# Fitting a helical minibinder to a Helicobacter deoxyribonuclease

A phenylalanine on a β-strand marked this site on the deoxyribonuclease of Helicobacter magdeburgensis, offering an aromatic surface among leucines and many charged side chains. A 63-residue minibinder lay across it with two helices.

Target sequence: MLNANDRALSAESAKITTCAKHQSKLAKETTQGYTPRKPFTSKGKANIRAKRIEFEHIMPAHRFGGQLECWQNGGRKACANDENFKKIEAEKRNLVPAIGEINADRSNFAYAESKNVPQGQYGKCNAYTDFKNKRFYPRDEVKGIIARIYLYMAKQYKITLTQEEQSLMESWDKAYPPTEYEMRLLQTQGF

Starting binder: DEEFEEELEEYIEEMEMLFNMLKFYDLSDAADLIMAKIIIEQLKSIMKSVKELIEEEIEKKKK

Here is the predicted structure of the unmutated complex.
Amino acid sequence: MLNANDRALSAESAKITTCAKHQSKLAKETTQGYTPRKPFTSKGKANIRAKRIEFEHIMPAHRFGGQLECWQNGGRKACANDENFKKIEAEKRNLVPAIGEINADRSNFAYAESKNVPQGQYGKCNAYTDFKNKRFYPRDEVKGIIARIYLYMAKQYKITLTQEEQSLMESWDKAYPPTEYEMRLLQTQGF
Amino acid sequence: DEEFEEELEEYIEEMEMLFNMLKFYDLSDAADLIMAKIIIEQLKSIMKSVKELIEEEIEKKKK
């Protein structure tokens, strides 16, 4: 009974924005090929977020909440006590484990794709954060899962996607079809 | 001081989000328990960062 949800959490979801090993047990501190972009903060302290796993929202709050009246009145802060916003914010299918530094760097940046994505920002982890243009480039291995989560959120909560968002997510969904493992997880989670 | 206030507010908003997520989870569900454990670990790390931020501001005000 627990295996399907544990696998969604630990196997496929854990890969989305991170180069971490499978998070199945004790070796959660090790991340294959990841090197922190900033091993120390600007104040000289160790960057704790580079050493931990955090949950991140695949579809960020300004996208899933921006159509709500509370958000139009005062952004996320005004939505903090809105029951509809809190329900969407807690949607488990939109929450995936990520390396804390990469989660922080991505922030709320839109996903993007390019043929010439810079390498090495996080060591051998091939994710890239473009701070100038506010775009995040995930690893190829997770694009399909990201797209299916993003499209699920849009459909489930009637969120209007931009043409750019819709086109990108449909492209990734087609180009990166579900693995056999993901198909089993989707079946048990009611996708 | 404005930098301090902005950093503190960001931490508070993040903690509020994480507590909200815990309220929606069914802790009799083992998958939700695993998510809750990770969320609690994240909250602990944020609280440590907030404590350090406040301690630094206290030190600045002693000058």

All structures were predicted, and each verdict on binding was computed from the modelled interface rather than measured. Every variant was made from, and compared with, the current lead, initially the starting binder.

## Contacts along both helices

Changing binder Glu9 to Pro and Ala31 to Leu left the ranking about the same. Proline gave up a salt bridge to target Lys77, while leucine reached target Gln189. The effects may have cancelled, or both may have been small.

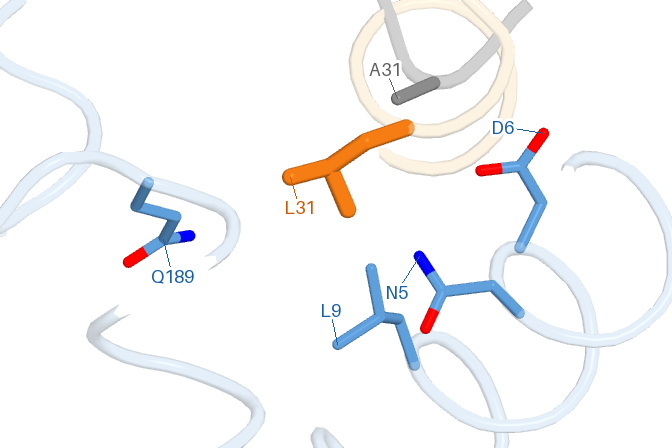
Ala31 to Leu, with the old side chain gray, the new one orange, and target Asn5, Leu9 and Gln189 blue. Each close-up shows one of several predicted models, with close polar atoms joined by dashes; the text counts only contacts that most of the models share.

Binder Met17 to Arg with Ile34 to Met was computed to be neutral. Arginine still touched target Glu89 but lost His57 and brought positive charge near Arg76, while position 34 left target Leu9. New salt bridges elsewhere may have compensated.

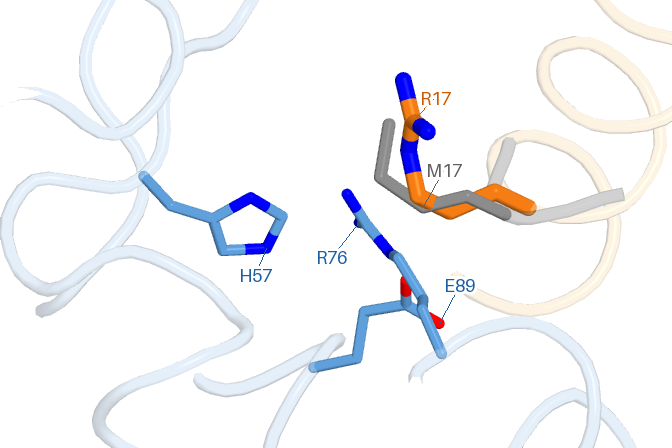
Met17 to Arg beside target His57, Arg76 and Glu89.

The variant combining binder Asn20 to Tyr and Ser45 to Trp ranked worse. Asparagine had hydrogen-bonded to target Glu89 and the Lys86 backbone, and serine to target Arg52. The variant could not be placed reliably, so the bulky rings' contacts remained unknown.

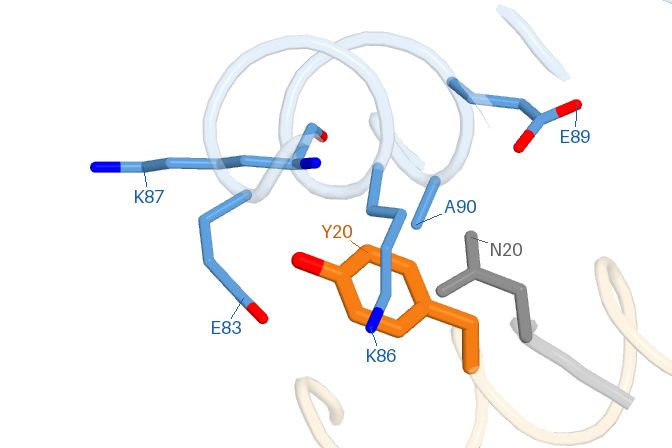
Asn20 to Tyr near target Lys86, Glu89 and Ala90.

Binder Ile38 to Leu made little difference to the ranking. Both isomers rested against target Phe55, suggesting that moving the branch point offered nothing new.

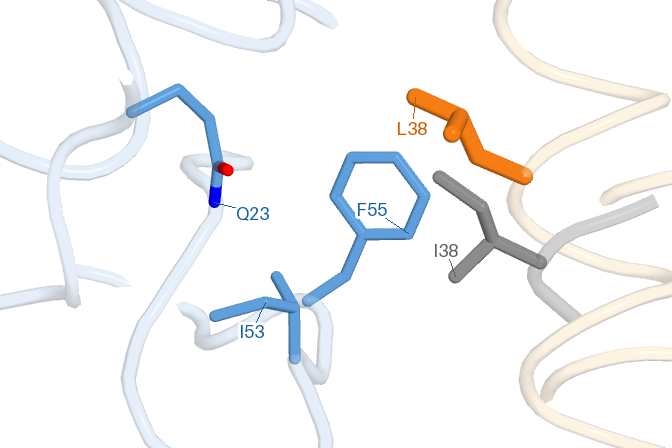
Ile38 to Leu beside target Ile53 and Phe55.

Mutating binder Asn20 to Asp and Met35 to Glu was computed to be unfavorable. No dependable pose emerged, but methionine had lain among target Leu9, Phe55, Lys92 and Leu95, a largely nonpolar patch where burying a carboxylate would probably be costly.

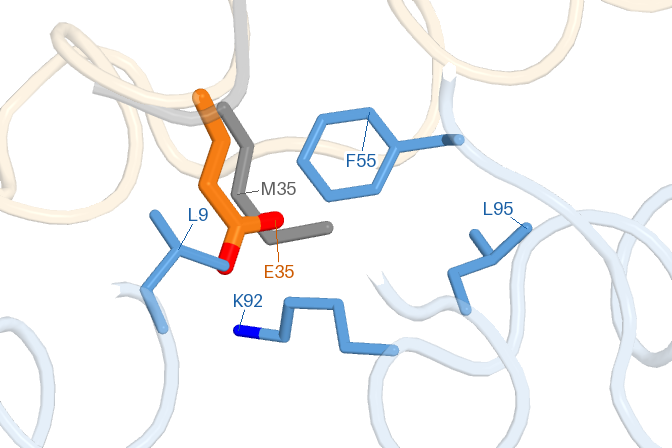
Met35 to Glu, laid onto the earlier pose, with target Leu9, Phe55, Lys92 and Leu95.

With Met21 to Ile and Glu52 to Gln, the binder ranked better and became the current lead. Isoleucine kept methionine's contacts with target Ala90 and Leu95, while glutamine only grazed target Lys43 and Lys45. A less flexible side chain at 21 may have helped, though neither mutation was tested alone.

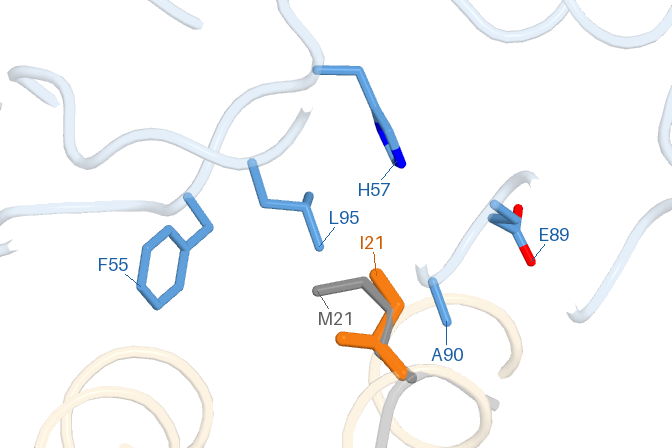
Met21 to Ile near target Glu89, Ala90 and Leu95.

## Around target Phe55 and Arg52

Binder Met35 to Phe together with Ile38 to Phe ranked better, and both were carried forward. Both rings met target Phe55; position 35 added target Lys92, while 38 gave up target Ile53 and Glu54. The pose shifted, and binder Tyr25 gained a hydrogen bond to the target's Ala90 backbone. Aromatic packing plausibly favored this seating.

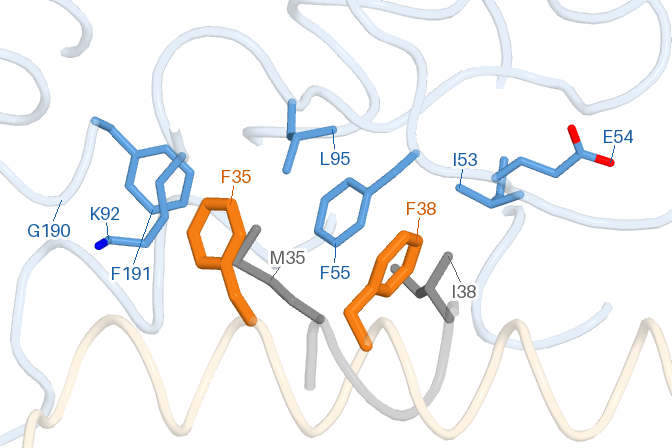
Met35 to Phe and Ile38 to Phe with target Ile53, Glu54, Phe55 and Lys92.

Binder Asp32 to His with Phe38 to Ile ranked far worse. A salt bridge to target Lys92 gave way to a hydrogen bond and packing. Isoleucine still touched target Phe55, but binder Tyr25 lost its hold on target Ala90. Losing the charge, the ring or both could have been responsible.

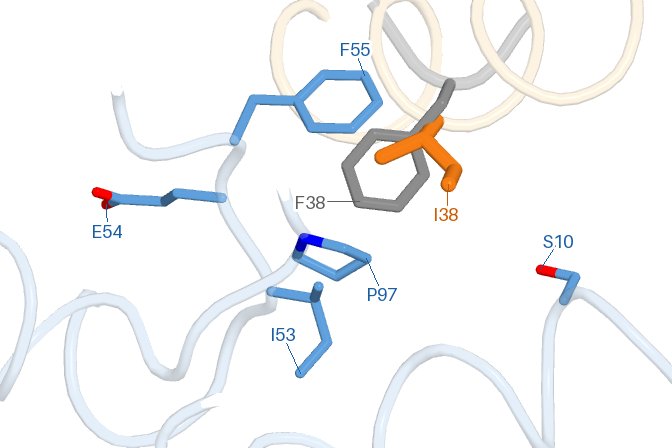
Phe38 to Ile beside target Ile53, Glu54 and Phe55.

Pairing binder Phe24 to Tyr with Phe38 to Asn was computed to be unfavorable. Position 24 stayed against target Lys87 and Ala90, and 38 against target Phe55, so the contacts offered no explanation. A small polar amide may have covered Phe55 poorly.

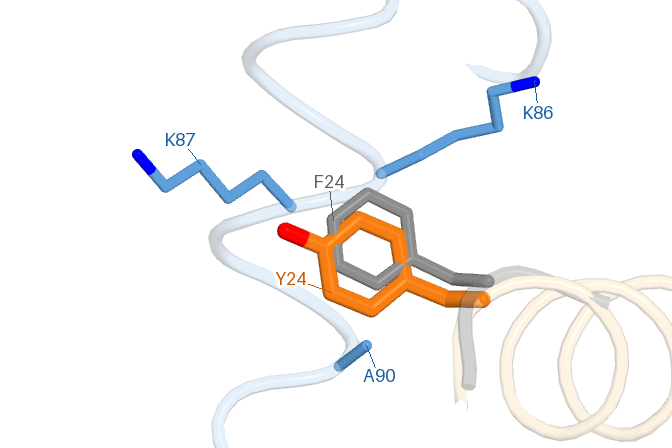
Phe24 to Tyr beside target Lys86, Lys87 and Ala90.

Binder Ser49 to Asp ranked level with the current lead and was not kept. Aspartate touched target Ile48 and replaced a hydrogen bond to target Arg52 with a salt bridge. However, binder Ser45 lost its bond to that arginine, perhaps offsetting the gain.

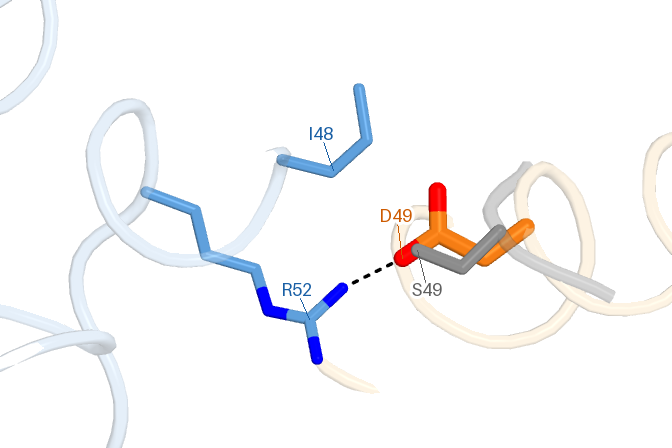
Ser49 to Asp with target Ile48 and Arg52.

A variant carrying binder Glu13 to Asp and Phe38 to Ile ranked worse. The shorter acid lost its salt bridge to target Lys77. Isoleucine remained on target Phe55, but binder Tyr25 again parted from target Ala90, suggesting that the ring at 38 helped position the binder's loop.

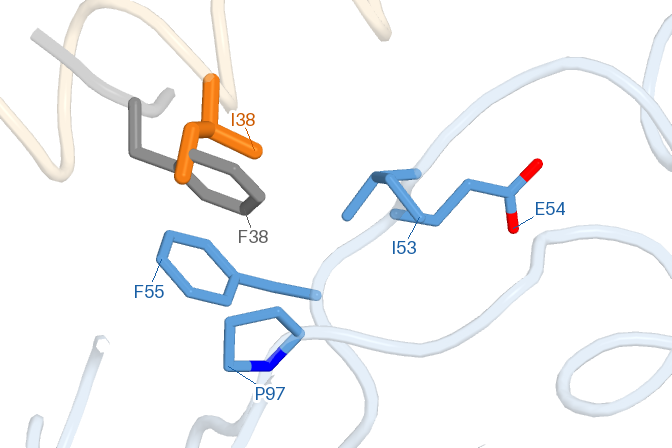
Phe38 to Ile near target Ile53, Phe55 and Pro97.

The binder mutations Glu3 to Asn and Phe35 to Leu were computed to be unfavorable together. Glutamate had only brushed target Ser42 and Lys43. Leucine retained target Phe55 and Lys92, yet binder Tyr25 lost target Ala90 here too, hinting that the seating needed both rings.

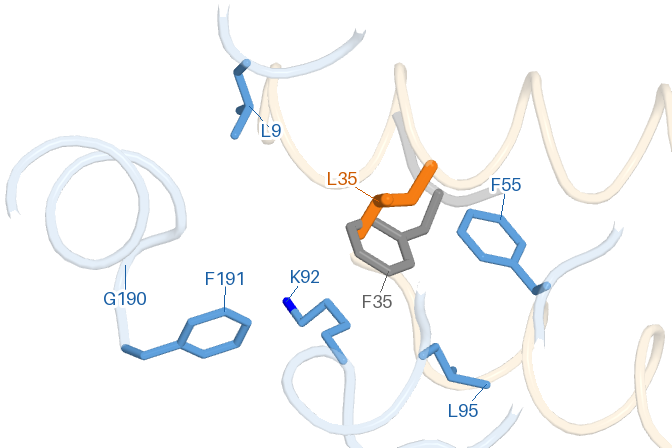
Phe35 to Leu among target Leu9, Phe55, Lys92 and Leu95.

## Around target Ala90 and Lys92

On its own, binder Phe24 to Tyr ranked better and entered the current lead. Tyrosine kept target Lys87 and Ala90 and added Lys86, while binder Ile34 reached target Leu2. A ring with a polar tip may suit lysines, whose nonpolar stems end in a charge. The result also pointed to Asn38 as the liability in the earlier pairing.

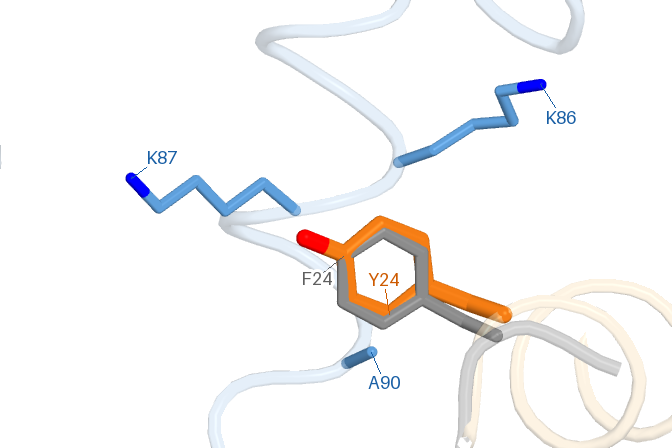
Phe24 to Tyr with target Lys86, Lys87 and Ala90.

Changing binder Asp1 to Asn and Ala31 to Phe gave a variant that ranked worse. Position 1 had no stable target contact either way, and phenylalanine kept target Lys92 while adding Gln189. These contacts did not explain the decline.

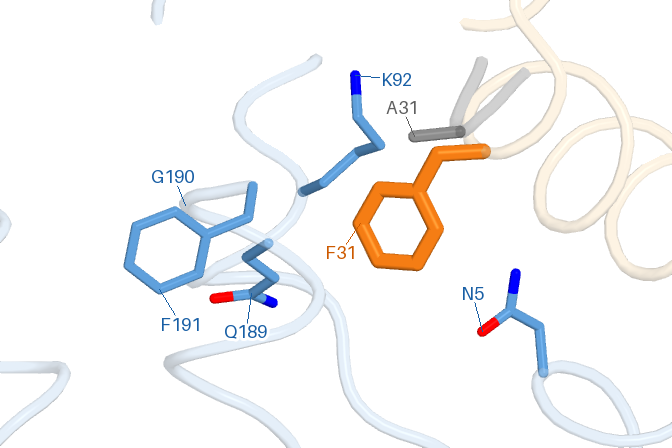
Ala31 to Phe near target Asn5, Lys92 and Gln189.

Binder Tyr11 to Asp with Phe35 to Tyr was computed to be favorable, and both mutations were retained. Position 11 lost only a glancing contact with target Arg52. Tyr35 kept target Leu9, Phe55 and Lys92, added packing against Leu95 and Gln189, and hydrogen-bonded to Gln189 and the backbones of Lys92 and Leu95. Its hydroxyl apparently found polar partners without sacrificing the ring's fit.

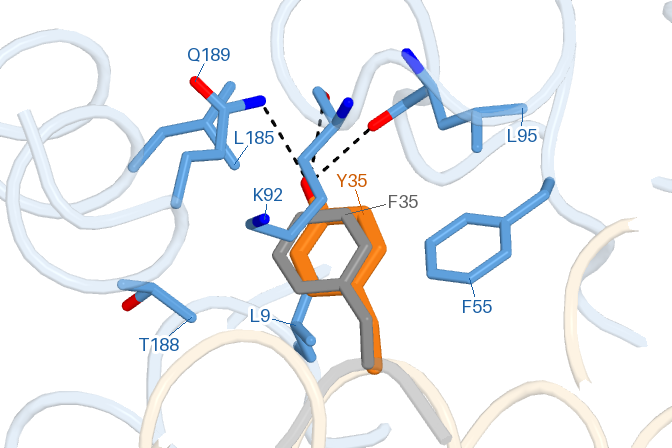
Phe35 to Tyr among target Leu9, Phe55, Lys92, Leu95 and Gln189.

With Tyr35 to Phe and Glu57 to Asp, the binder ranked worse. Most packing at 35 survived, but its hydrogen bonds vanished, as did a salt bridge from binder Lys37 to target Asp6. Position 57 had no lasting target contact, making the missing hydroxyl the likelier cause.

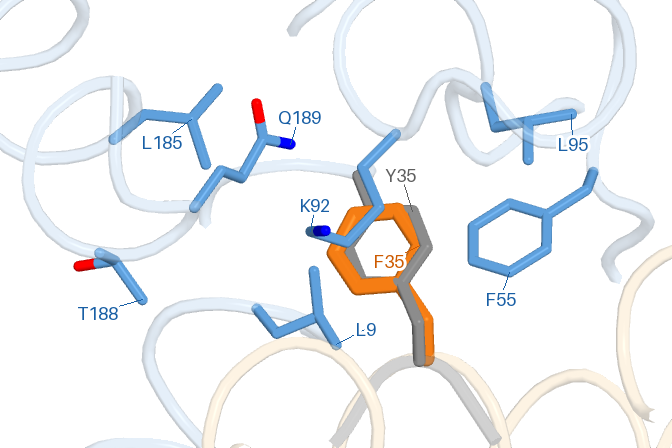
Tyr35 to Phe with target Phe55, Lys92, Leu95 and Gln189.

Binder Asn20 to Ala plus Tyr35 to Gln was computed to be strongly unfavorable. By then, position 20 only skimmed the target. Glutamine touched target Phe55 and Lys92 but reproduced none of tyrosine's hydrogen bonds, and binder Ala31 and Ile34 lost contacts too. Polarity without the ring's reach seemed insufficient.

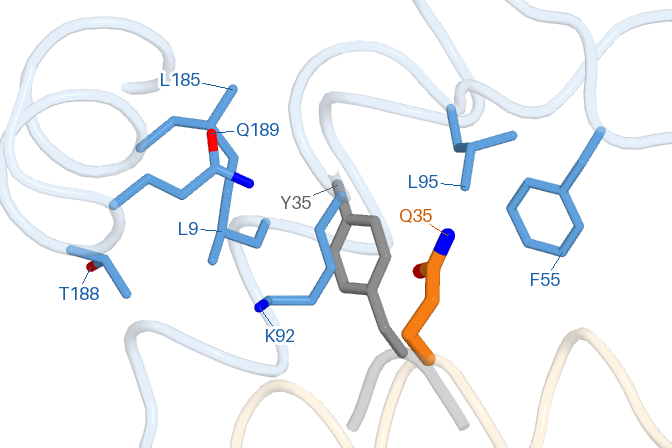
Tyr35 to Gln among target Leu9, Phe55, Lys92 and Gln189.

Combining binder Ile21 to Phe and Ser49 to Tyr produced a variant that ranked far worse. Phenylalanine added target Leu95, while tyrosine traded a hydrogen bond to target Arg52 for contact with Ile48. The binder shifted, and its Ala31 left target Lys92 and Gln189. Extra bulk at either position may have unseated it.

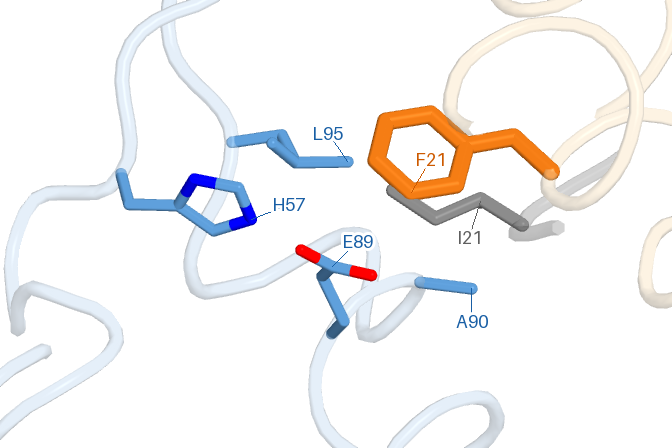
Ile21 to Phe near target His57, Glu89, Ala90 and Leu95.

## The interface as a whole

The best design carried Tyr11 to Asp, Met21 to Ile, Phe24 to Tyr, Met35 to Tyr, Ile38 to Phe and Glu52 to Gln. It ranked far better than the start, with a confidently predicted interface.

Final binder: DEEFEEELEEDIEEMEMLFNILKYYDLSDAADLIYAKFIIEQLKSIMKSVKQLIEEEIEKKKK

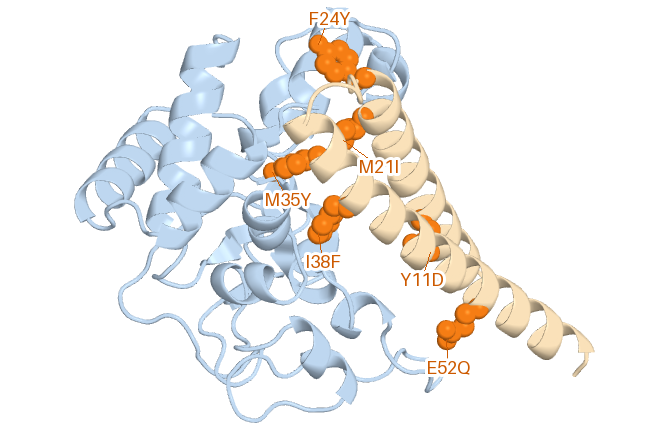
The final complex, with the target pale blue, the binder pale orange and side chains that differ from the start as orange spheres.

The predictions favored two binder rings against target Phe55: phenylalanine at 38 and tyrosine at 35, which also hydrogen-bonded to the target's backbone and Gln189. They favored tyrosine at 24 beside target Lys86 and Lys87, and the best design held a medium-sized nonpolar residue, isoleucine, at 21. Around this core, it kept acids at 9, 14 and 32 facing target Lys77, Arg49 and Lys92, and serines at 45 and 49 bonding to target Arg52.

The changes to avoid were inferred from paired mutations and were therefore less certain. The predictions disfavored variants that removed either central ring or the hydroxyl at 35, put a charge at 35, gave up the acid at 32, or placed large aromatics at binder positions 20, 21, 31, 45 or 49.